# Side-chain swaps in a nanobody against a stress-response A/B barrel protein

The target is a stress-response A/B barrel domain-containing protein from Micrococcales, possibly a single domain of it: MAVFRFVPEFTSEQREHWMRLLRRLPEQIPELRGLSVGTDVLGGPASHEMAIVADFDDLEGLDAYNRHPAHQEVLRISGPVKASLATVDFEIPGES

The starting nanobody, numbered sequentially rather than by an antibody scheme: EVQLVESGGGLVQAGGSLRLSCVASGISSDDFNGAWYRQPPGNERDWVATIFLGLPNYADSVKGRFTVSRDNAKNTLYLQMNSLEPEDTATYYCWDLERAIWGQGTLVTVSS

In silico complex, binder last:
């Protein structure tokens, strides 16, 4: 799970294109079992601007996703324009 | 069907320049975002440069020597390579960010 804030220079058009690249990743990366991408709807003082939730069968799948060229290009685009990033990576009980 | 065709590779002496082209067929010009990778002989394919909506980004090894650009009217990405070194010898590949497809590659050989 990841949450983002962006610099103002990352325009709405650029952000929308970047989100489209993210939504295509499940078609390109077999280990990525599910992907949810959304813009914050509350806008509170603790809110970030958008979130990604990605699902994997195991940590090997997460590692394959992290190394995949399609995911790395998404990171190359967002890296210079992110103002804040926080992540949580956790196991769902009952999966081994 | 979308296809990418690289061209402009060849043999050049160290310190020389080349411009590579990647022509995309079957896409809208406004949606072509792309990257250049290279595969040196006997090695893995390495990232070189990316352009996303006019924003270029470069590998440290090529900053200041290479320039990525796009001609919207021709659905073409360019890689201008200046001050070439023998270590730049590789097959150069174009990558379409939107469709996750590779071109066939163009060979660049830099002689010392």
């Amino acid at each position: 799970m990841a949450v983002f804030r962006f610099v103002p220079e990352f325009t709405s058009e650029q952000r929308e294109h970047w989100m489209r690249l993210l939504r295509r990743l499940p078609e390109q990366i077999p280990e990525l079992r599910g992907l949810s991408v959304g813009t914050d709807v509350l806008g509170g003082p603790a809110s970030h601007e958008m979130a990604i939730v990605a699902d994997f069968d195991d940590l090997e799948g997460l590692d394959a996703y992290n190394r995949h060229p399609a995911h790395q290009e998404v990171l190359r685009i967002s890296g210079p324009v992110k103002a804040s990033l926080a992540t949580v990576d956790f196991e769902i009980p009952g999966e081994s | 069907e979308v296809q990418l065709v690289e061209s402009g590779g060849g043999l050049v002496q160290a310190g020389g320049s080349l411009r590579l082209s990647c022509v995309a067929s079957g896409i809208s010009s406004d949606d072509f975002n792309g990257a250049w990778y290279r595969q040196p002989p006997g090695n893995e394919r390495d990232w070189v440069a990316t352009i996303f909506l006019g924003l270029p980004n470069y590998a440290d090894s090529v900053k200041g020597r290479f320039t990525v650009s796009r001609d919207n009217a021709k659905n073409t990405l360019y890689l201008q390579m200046n001050s070439l070194e023998p270590e730049d010898t590789a097959t150069y590949y174009c990558w379409d960010l939107e469709r996750a497809i590779w071109g066939q590659g163009t060979l660049v050989t830099v002689s010392s």

All structures and binding effects here come from computation, not from measurement.

1. Is N33T + L53F + W95Q + L97A bad news for binding? Yes, predicted binding suffers relative to the starting design, which remains the incumbent. In that design, the binder's Leu53 rests against target Gln14 and His17, Trp95 and Leu97 lie against target Glu73, and Asn33 grazes His17. The candidate has no reliable modelled position on the target. Losing hydrophobic bulk around Glu73 may be responsible, but the swaps cannot be judged separately.

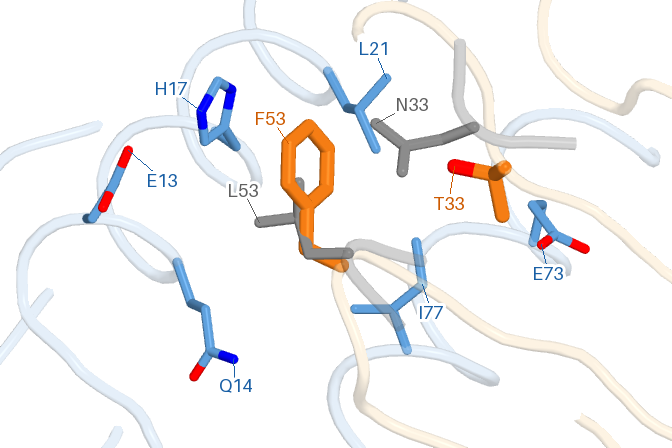
L53F and N33T near target Gln14, His17 and Leu21, with old side chains in gray, new ones in orange and target residues in blue. Each close-up shows one of several predicted models, with close polar atoms joined by dashes; some don't hold up in repeat predictions, and the text doesn't count them.

2. In short, what is the expected effect of L53E? Essentially none, and the incumbent stays. In CDR2, the new glutamate keeps leucine's contact with target Gln14 and replaces the packing against His17 with a hydrogen bond. Both neighbors are polar, so one kind of interaction plausibly compensates for the other.

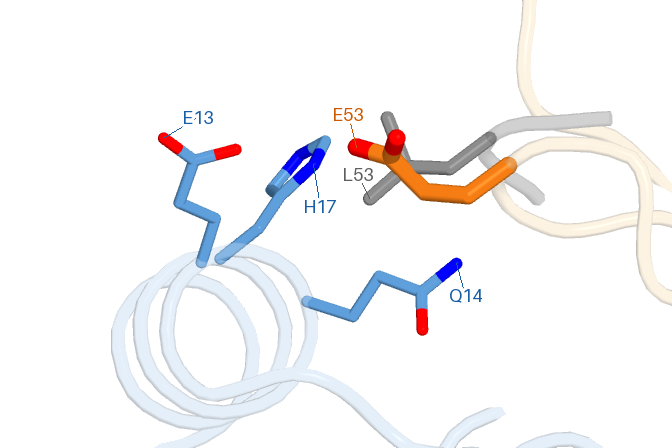
L53E beside target Glu13, Gln14 and His17.

3. Is F52V + E98W worth synthesizing, judging by its predicted affinity? No, it is predicted to bind far worse, with no dependable placement. The binder's Phe52 nestles among target Gln14, His17, Trp18, Leu21 and Ile77, while Glu98 in CDR3 forms a salt bridge and a backbone hydrogen bond with target Arg24. Valine probably underfills the first site, and tryptophan cannot supply the charge for the second. Either could explain the loss.

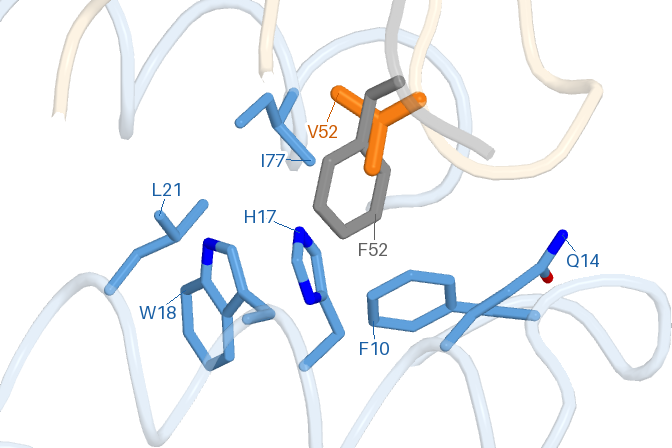
F52V among target Phe10, Gln14, His17, Trp18, Leu21 and Ile77.

4. Does D31E + F52I + L55V + R99I spell trouble for binding? Yes, predicted binding falls sharply, and no convincing complex emerges. In the incumbent, Asp31 only brushes target His17, Leu55 leans on target Gln14, and Arg99 has no lasting partner. Phe52 has much the most to lose, which makes its replacement the leading suspect, though this candidate does not isolate it.

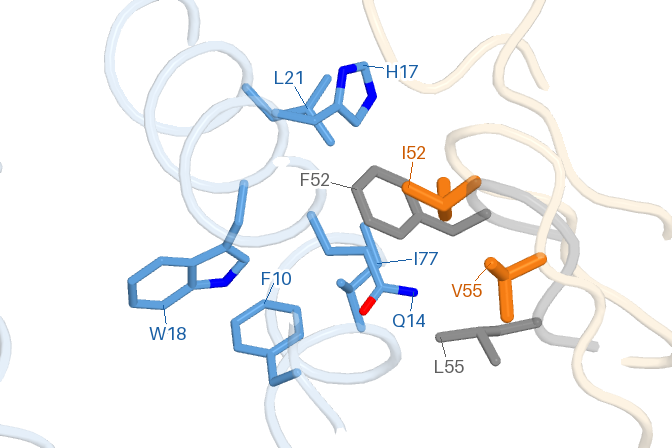
F52I and L55V with target Phe10, Gln14, His17, Trp18, Leu21 and Ile77.

5. What should A35L + F52R + L97G + R99E do to binding? It is expected to diminish binding greatly, and the binder's position becomes uncertain. Arginine at 52 brings a charge to a site lined partly by the target's hydrophobic Trp18, Leu21 and Ile77. Glycine removes the Leu97 side chain from target Glu73, while leucine adds bulk where Ala35 just reaches that same residue. Position 99 has no stable contact to lose. The blame may well be shared.

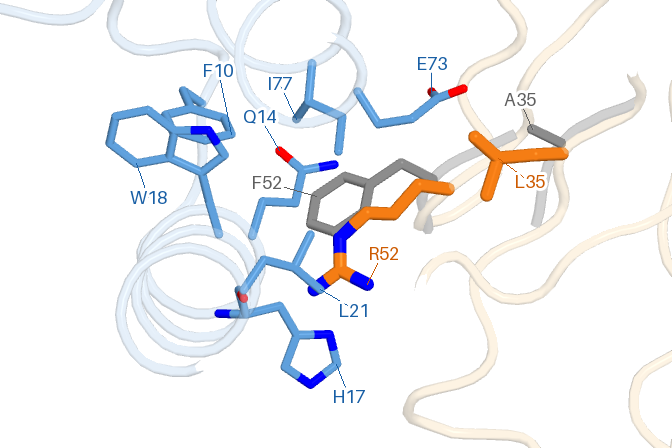
F52R and A35L, with the variant laid onto the earlier design's pose, near target Trp18, Leu21, Glu73 and Ile77.

6. Would D31N + L53I + L55D + A100V be worth making for a predicted gain in affinity? No, its predicted binding is far worse, with no trustworthy pose. The swaps alter the binder's Asp31, Leu53 and Leu55, which lie along target Gln14 and His17, and Ala100, which sits against target Gln28. Branching near the backbone at 53 or 100 might fit poorly, as might a charge at 55. Evidently, keeping Phe52 is not enough.

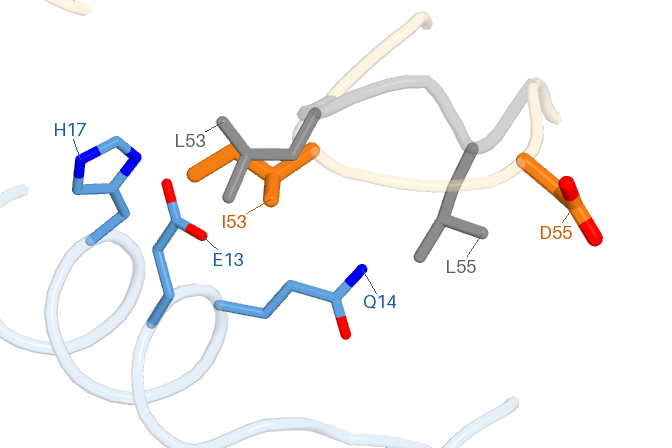
L53I and L55D, with the variant laid onto the earlier design's pose, beside target Glu13, Gln14 and His17.

7. Is N57L bad news for binding? No, good news: predicted binding rises, and this candidate becomes the incumbent. Asn57 in CDR2 makes a hydrogen bond to the backbone of target Arg76. Leucine gives that up and settles against Arg76, Ile77 and Pro80. Covering this largely nonpolar patch seems to be worth more than the hydrogen bond, which water can replace.

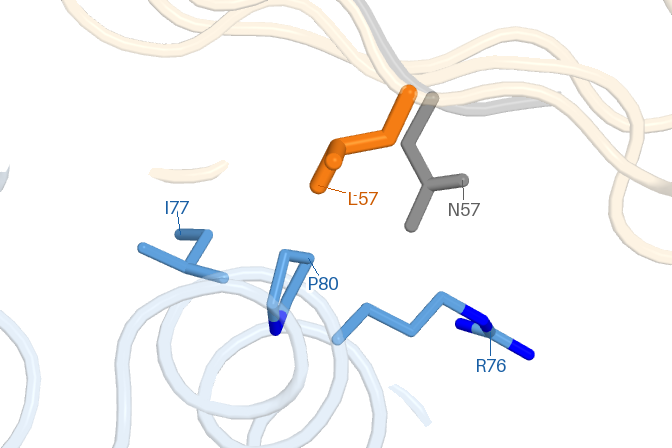
N57L next to target Arg76, Ile77 and Pro80.

8. Briefly, how is F52L expected to affect binding? It is expected to weaken it severely, leaving no credible pose. This lone swap isolates the binder residue that spans target Gln14, His17, Trp18, Leu21 and Ile77. Leucine is hydrophobic too, so the site probably needs the size and flat shape of the aromatic ring. That would also fit the results with valine, isoleucine and arginine.

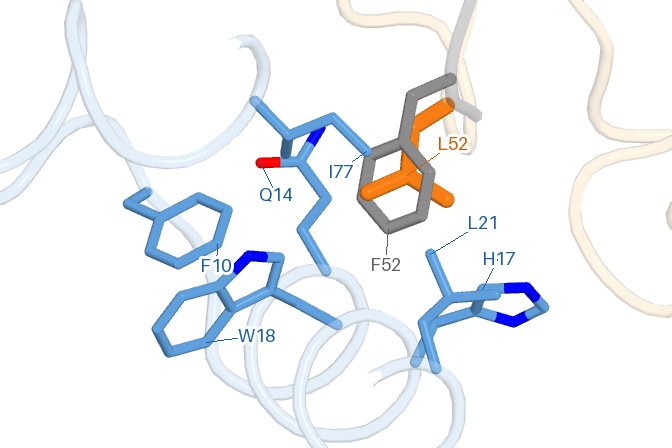
F52L among target Phe10, Gln14, His17, Trp18, Leu21 and Ile77.

9. Does A35I + L53N merit synthesis on the strength of its computed binding? No, it is predicted to bind worse. The binder's Ile35 presses on target Glu73, but Tyr37 loses its hydrogen bond and packing there, and Trp95 also lets go of Glu73. Asn53 keeps to target Gln14, adding a backbone hydrogen bond, but leaves His17. New contacts from Asn33 and Leu97 to target Leu21, and from the Leu97 backbone to Gln28, apparently do not compensate. Crowding around Glu73 is a plausible cause, although neither swap is tested alone.

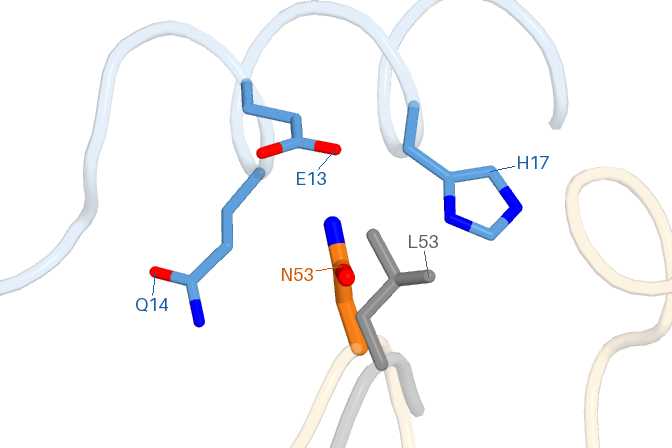
L53N beside target Glu13, Gln14 and His17.

10. Is E98D a setback for binding? No, the prediction is neutral, and the incumbent is kept. The shorter aspartate preserves Glu98's salt bridge with target Arg24 and its hydrogen bond and packing with His17, and adds a backbone hydrogen bond to Arg24. Elsewhere, the Leu53 backbone gains a bond to target Gln14, while the binder's Trp95 and Trp102 slip off target Pro69. Either acid appears to serve here.

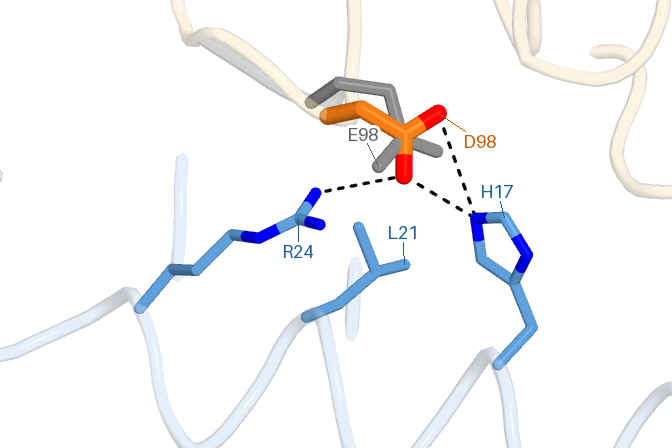
E98D with target His17, Leu21 and Arg24.

11. What effect on binding is expected from L55R + W95F? It is expected to enhance binding greatly, and both swaps pass into the new incumbent. Leu55 has no stable contact at this stage, and arginine only skims target Ile77 and Val81. Phe95 lies against target Pro69, Ala70 and Glu73, just as tryptophan does, while the binder's Leu57 loses touch with Ile77 and Pro80. The smaller ring may sit more comfortably, but the contacts neither explain the gain nor show which swap earns it.

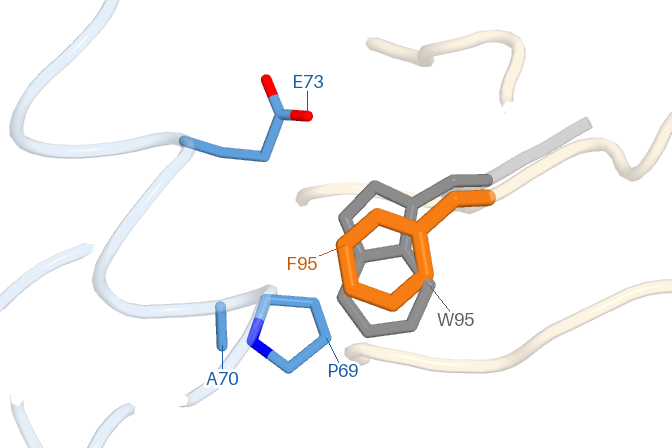
W95F against target Pro69, Ala70 and Glu73.

12. Is S29G + D30E + F32E + P56L worth synthesizing, going by its modelled affinity? Yes, likely so: predicted binding improves, and the candidate takes over as incumbent. None of these binder positions holds the target steadily before or after, and Glu32 even comes near the like charge of target Glu13. The gains appear nearby. Arg55 now packs against target Gln14 and hydrogen-bonds to the backbone of Glu9, and the Leu53 backbone bonds to Gln14. Replacing the rigid Pro56 may let CDR2 settle differently, but the CDR1 swaps could matter too.

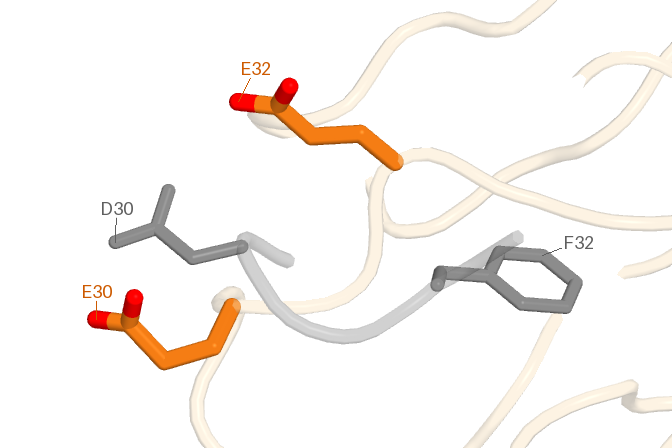
F32E and D30E, with the old binder laid onto the new pose and no target residue close enough to be drawn.

13. Is N33L + L57V + F95L + L97V bad news for binding? Yes, predicted binding suffers badly. Leu33 trades a hydrogen bond to target His17 for contact with Leu21, and the binder's Glu98 loses its His17 bond as well. Val57 shifts from target Arg76 to Pro80. Leu95 and Val97 still touch target Glu73, but the former gives up Pro69 and Ala70 and the latter Leu21. Thinner packing and lost hydrogen bonds probably both contribute.

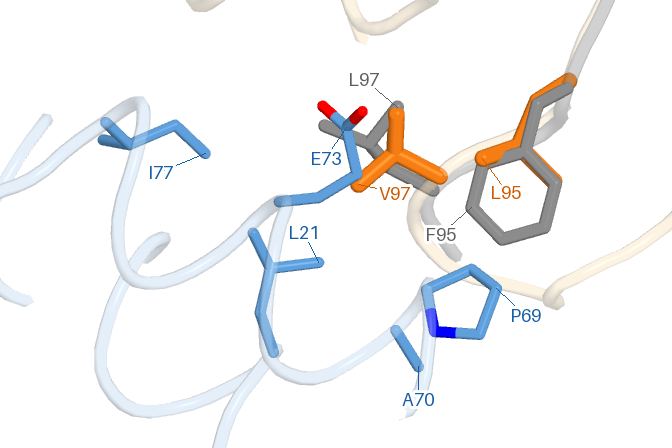
L97V and F95L with target Leu21, Pro69, Ala70, Glu73 and Ile77.

14. What is N33L + L53H expected to do? It is expected to diminish binding. Leu33 lies against target His17 and Leu21 but cannot make asparagine's hydrogen bond. His53 bonds to His17 and stays against target Glu13 and Gln14, yet loses the backbone bond to Gln14. The binder's Phe52 and Leu97 come away from Leu21 as Glu98 reaches it, and Arg55 stops packing on Gln14. Leu33 may be displacing better-placed neighbors, though His53 could share responsibility.

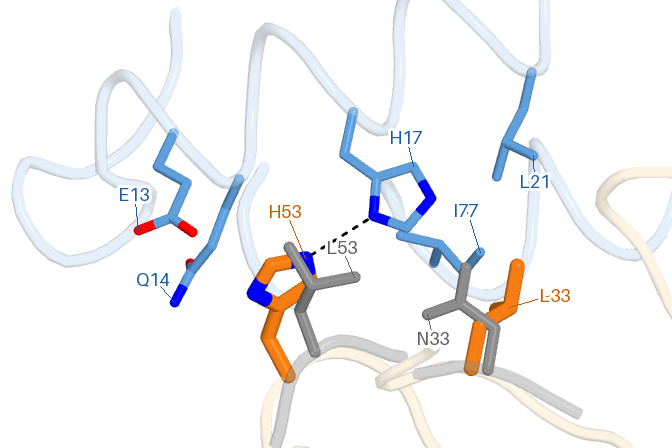
L53H and N33L near target Glu13, Gln14, His17, Leu21 and Ile77.

15. Would R99Y repay synthesis if higher predicted affinity is the goal? Probably not; predicted binding looks unchanged, so the incumbent stands. Arg99 in CDR3 only grazes target Gln28, and tyrosine does little more, brushing Arg24 and Gln28. The position seems too peripheral for either charge or aromatic surface to count for much.

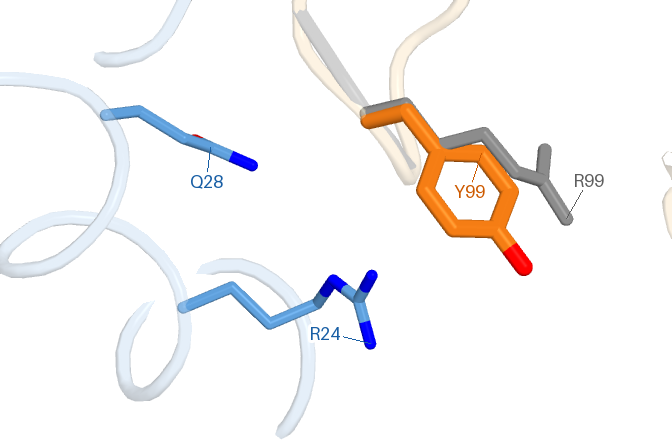
R99Y near target Arg24 and Gln28.

16. Does T50A hurt binding? Yes, predicted binding drops steeply. The hydroxyl of Thr50 in CDR2 hydrogen-bonds to target Glu73, which alanine can scarcely reach. The binder's Arg55 also loses a hydrogen bond to target Gln14, and Leu97 leaves Leu21. A carboxylate covered by a binder needs hydrogen-bond donors in place of water, which probably explains why so small a swap costs so much.

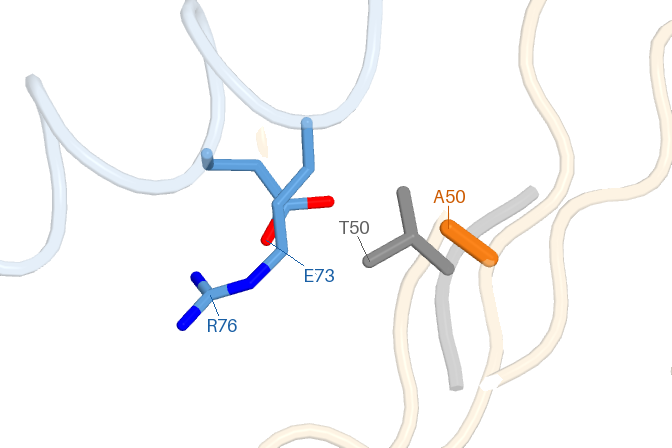
T50A beside target Glu73 and Arg76.

17. What is the short verdict on N33R? It is expected to diminish binding greatly. Asn33 in CDR1 hydrogen-bonds to target His17, whereas arginine finds no lasting partner. The binder's Glu98 also loses its bond to His17 and its backbone bond to Arg24. The long, charged side chain probably cannot fit where asparagine does, and so unsettles neighboring CDR3.

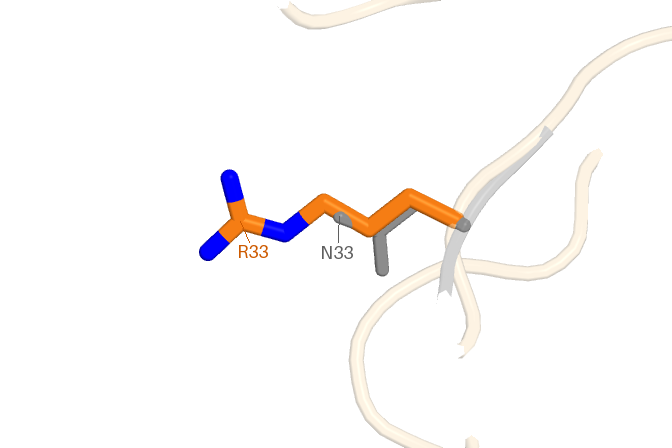
N33R, with the old binder laid onto the new pose and no target residue close enough to be drawn.

The best design overall is candidate 12, which carries S29G + D30E + F32E + L55R + P56L + N57L + W95F. It is predicted to bind far better than the starting nanobody, with a confidently modelled interface: EVQLVESGGGLVQAGGSLRLSCVASGISGEDENGAWYRQPPGNERDWVATIFLGRLLYADSVKGRFTVSRDNAKNTLYLQMNSLEPEDTATYYCFDLERAIWGQGTLVTVSS

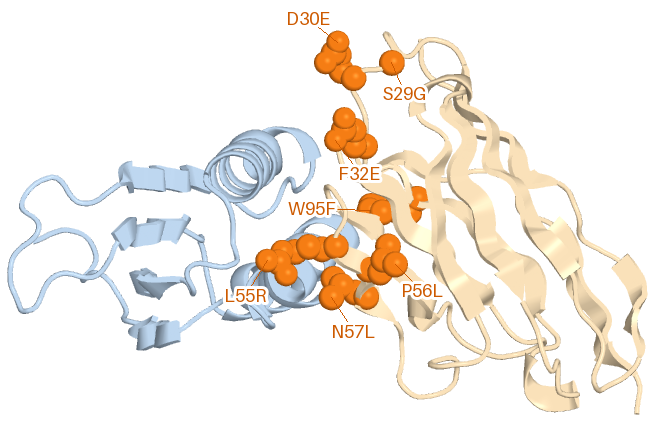
The whole final complex, with the target in pale blue, the binder in pale orange and side chains that differ from the start as orange spheres.

On this mostly helical face of the target, the predictions favor an aromatic anchor and well-placed hydrogen bonds, surrounded by close packing. The anchor is the binder's Phe52, set among target Gln14, His17, Trp18, Leu21 and Ile77. Target Glu73 is best met by the hydroxyls of Thr50 and Tyr37, with Phe95 and Leu97 alongside and extending to Pro69, Ala70 and Leu21. Target His17 suits the compact, polar Asn33 and an acid at 98, whose backbone also bonds to Arg24 and Gln28. Near target Arg76, which Tyr37 and Trp47 engage, leucine is preferred to asparagine at 57. Arg55 reaches target Glu9 and Gln14, although its benefit is never separated from that of Phe95.

The predictions leave some freedom at binder positions 53 (leucine or glutamate), 98 (either acid) and 99 (arginine or tyrosine). They argue most clearly against removing the ring at 52, removing the hydroxyl at 50 or putting arginine at 33. Less certainly, since these swaps come only in combination, they discourage leucine at 33, added bulk at 35 and side chains smaller than Phe95 and Leu97.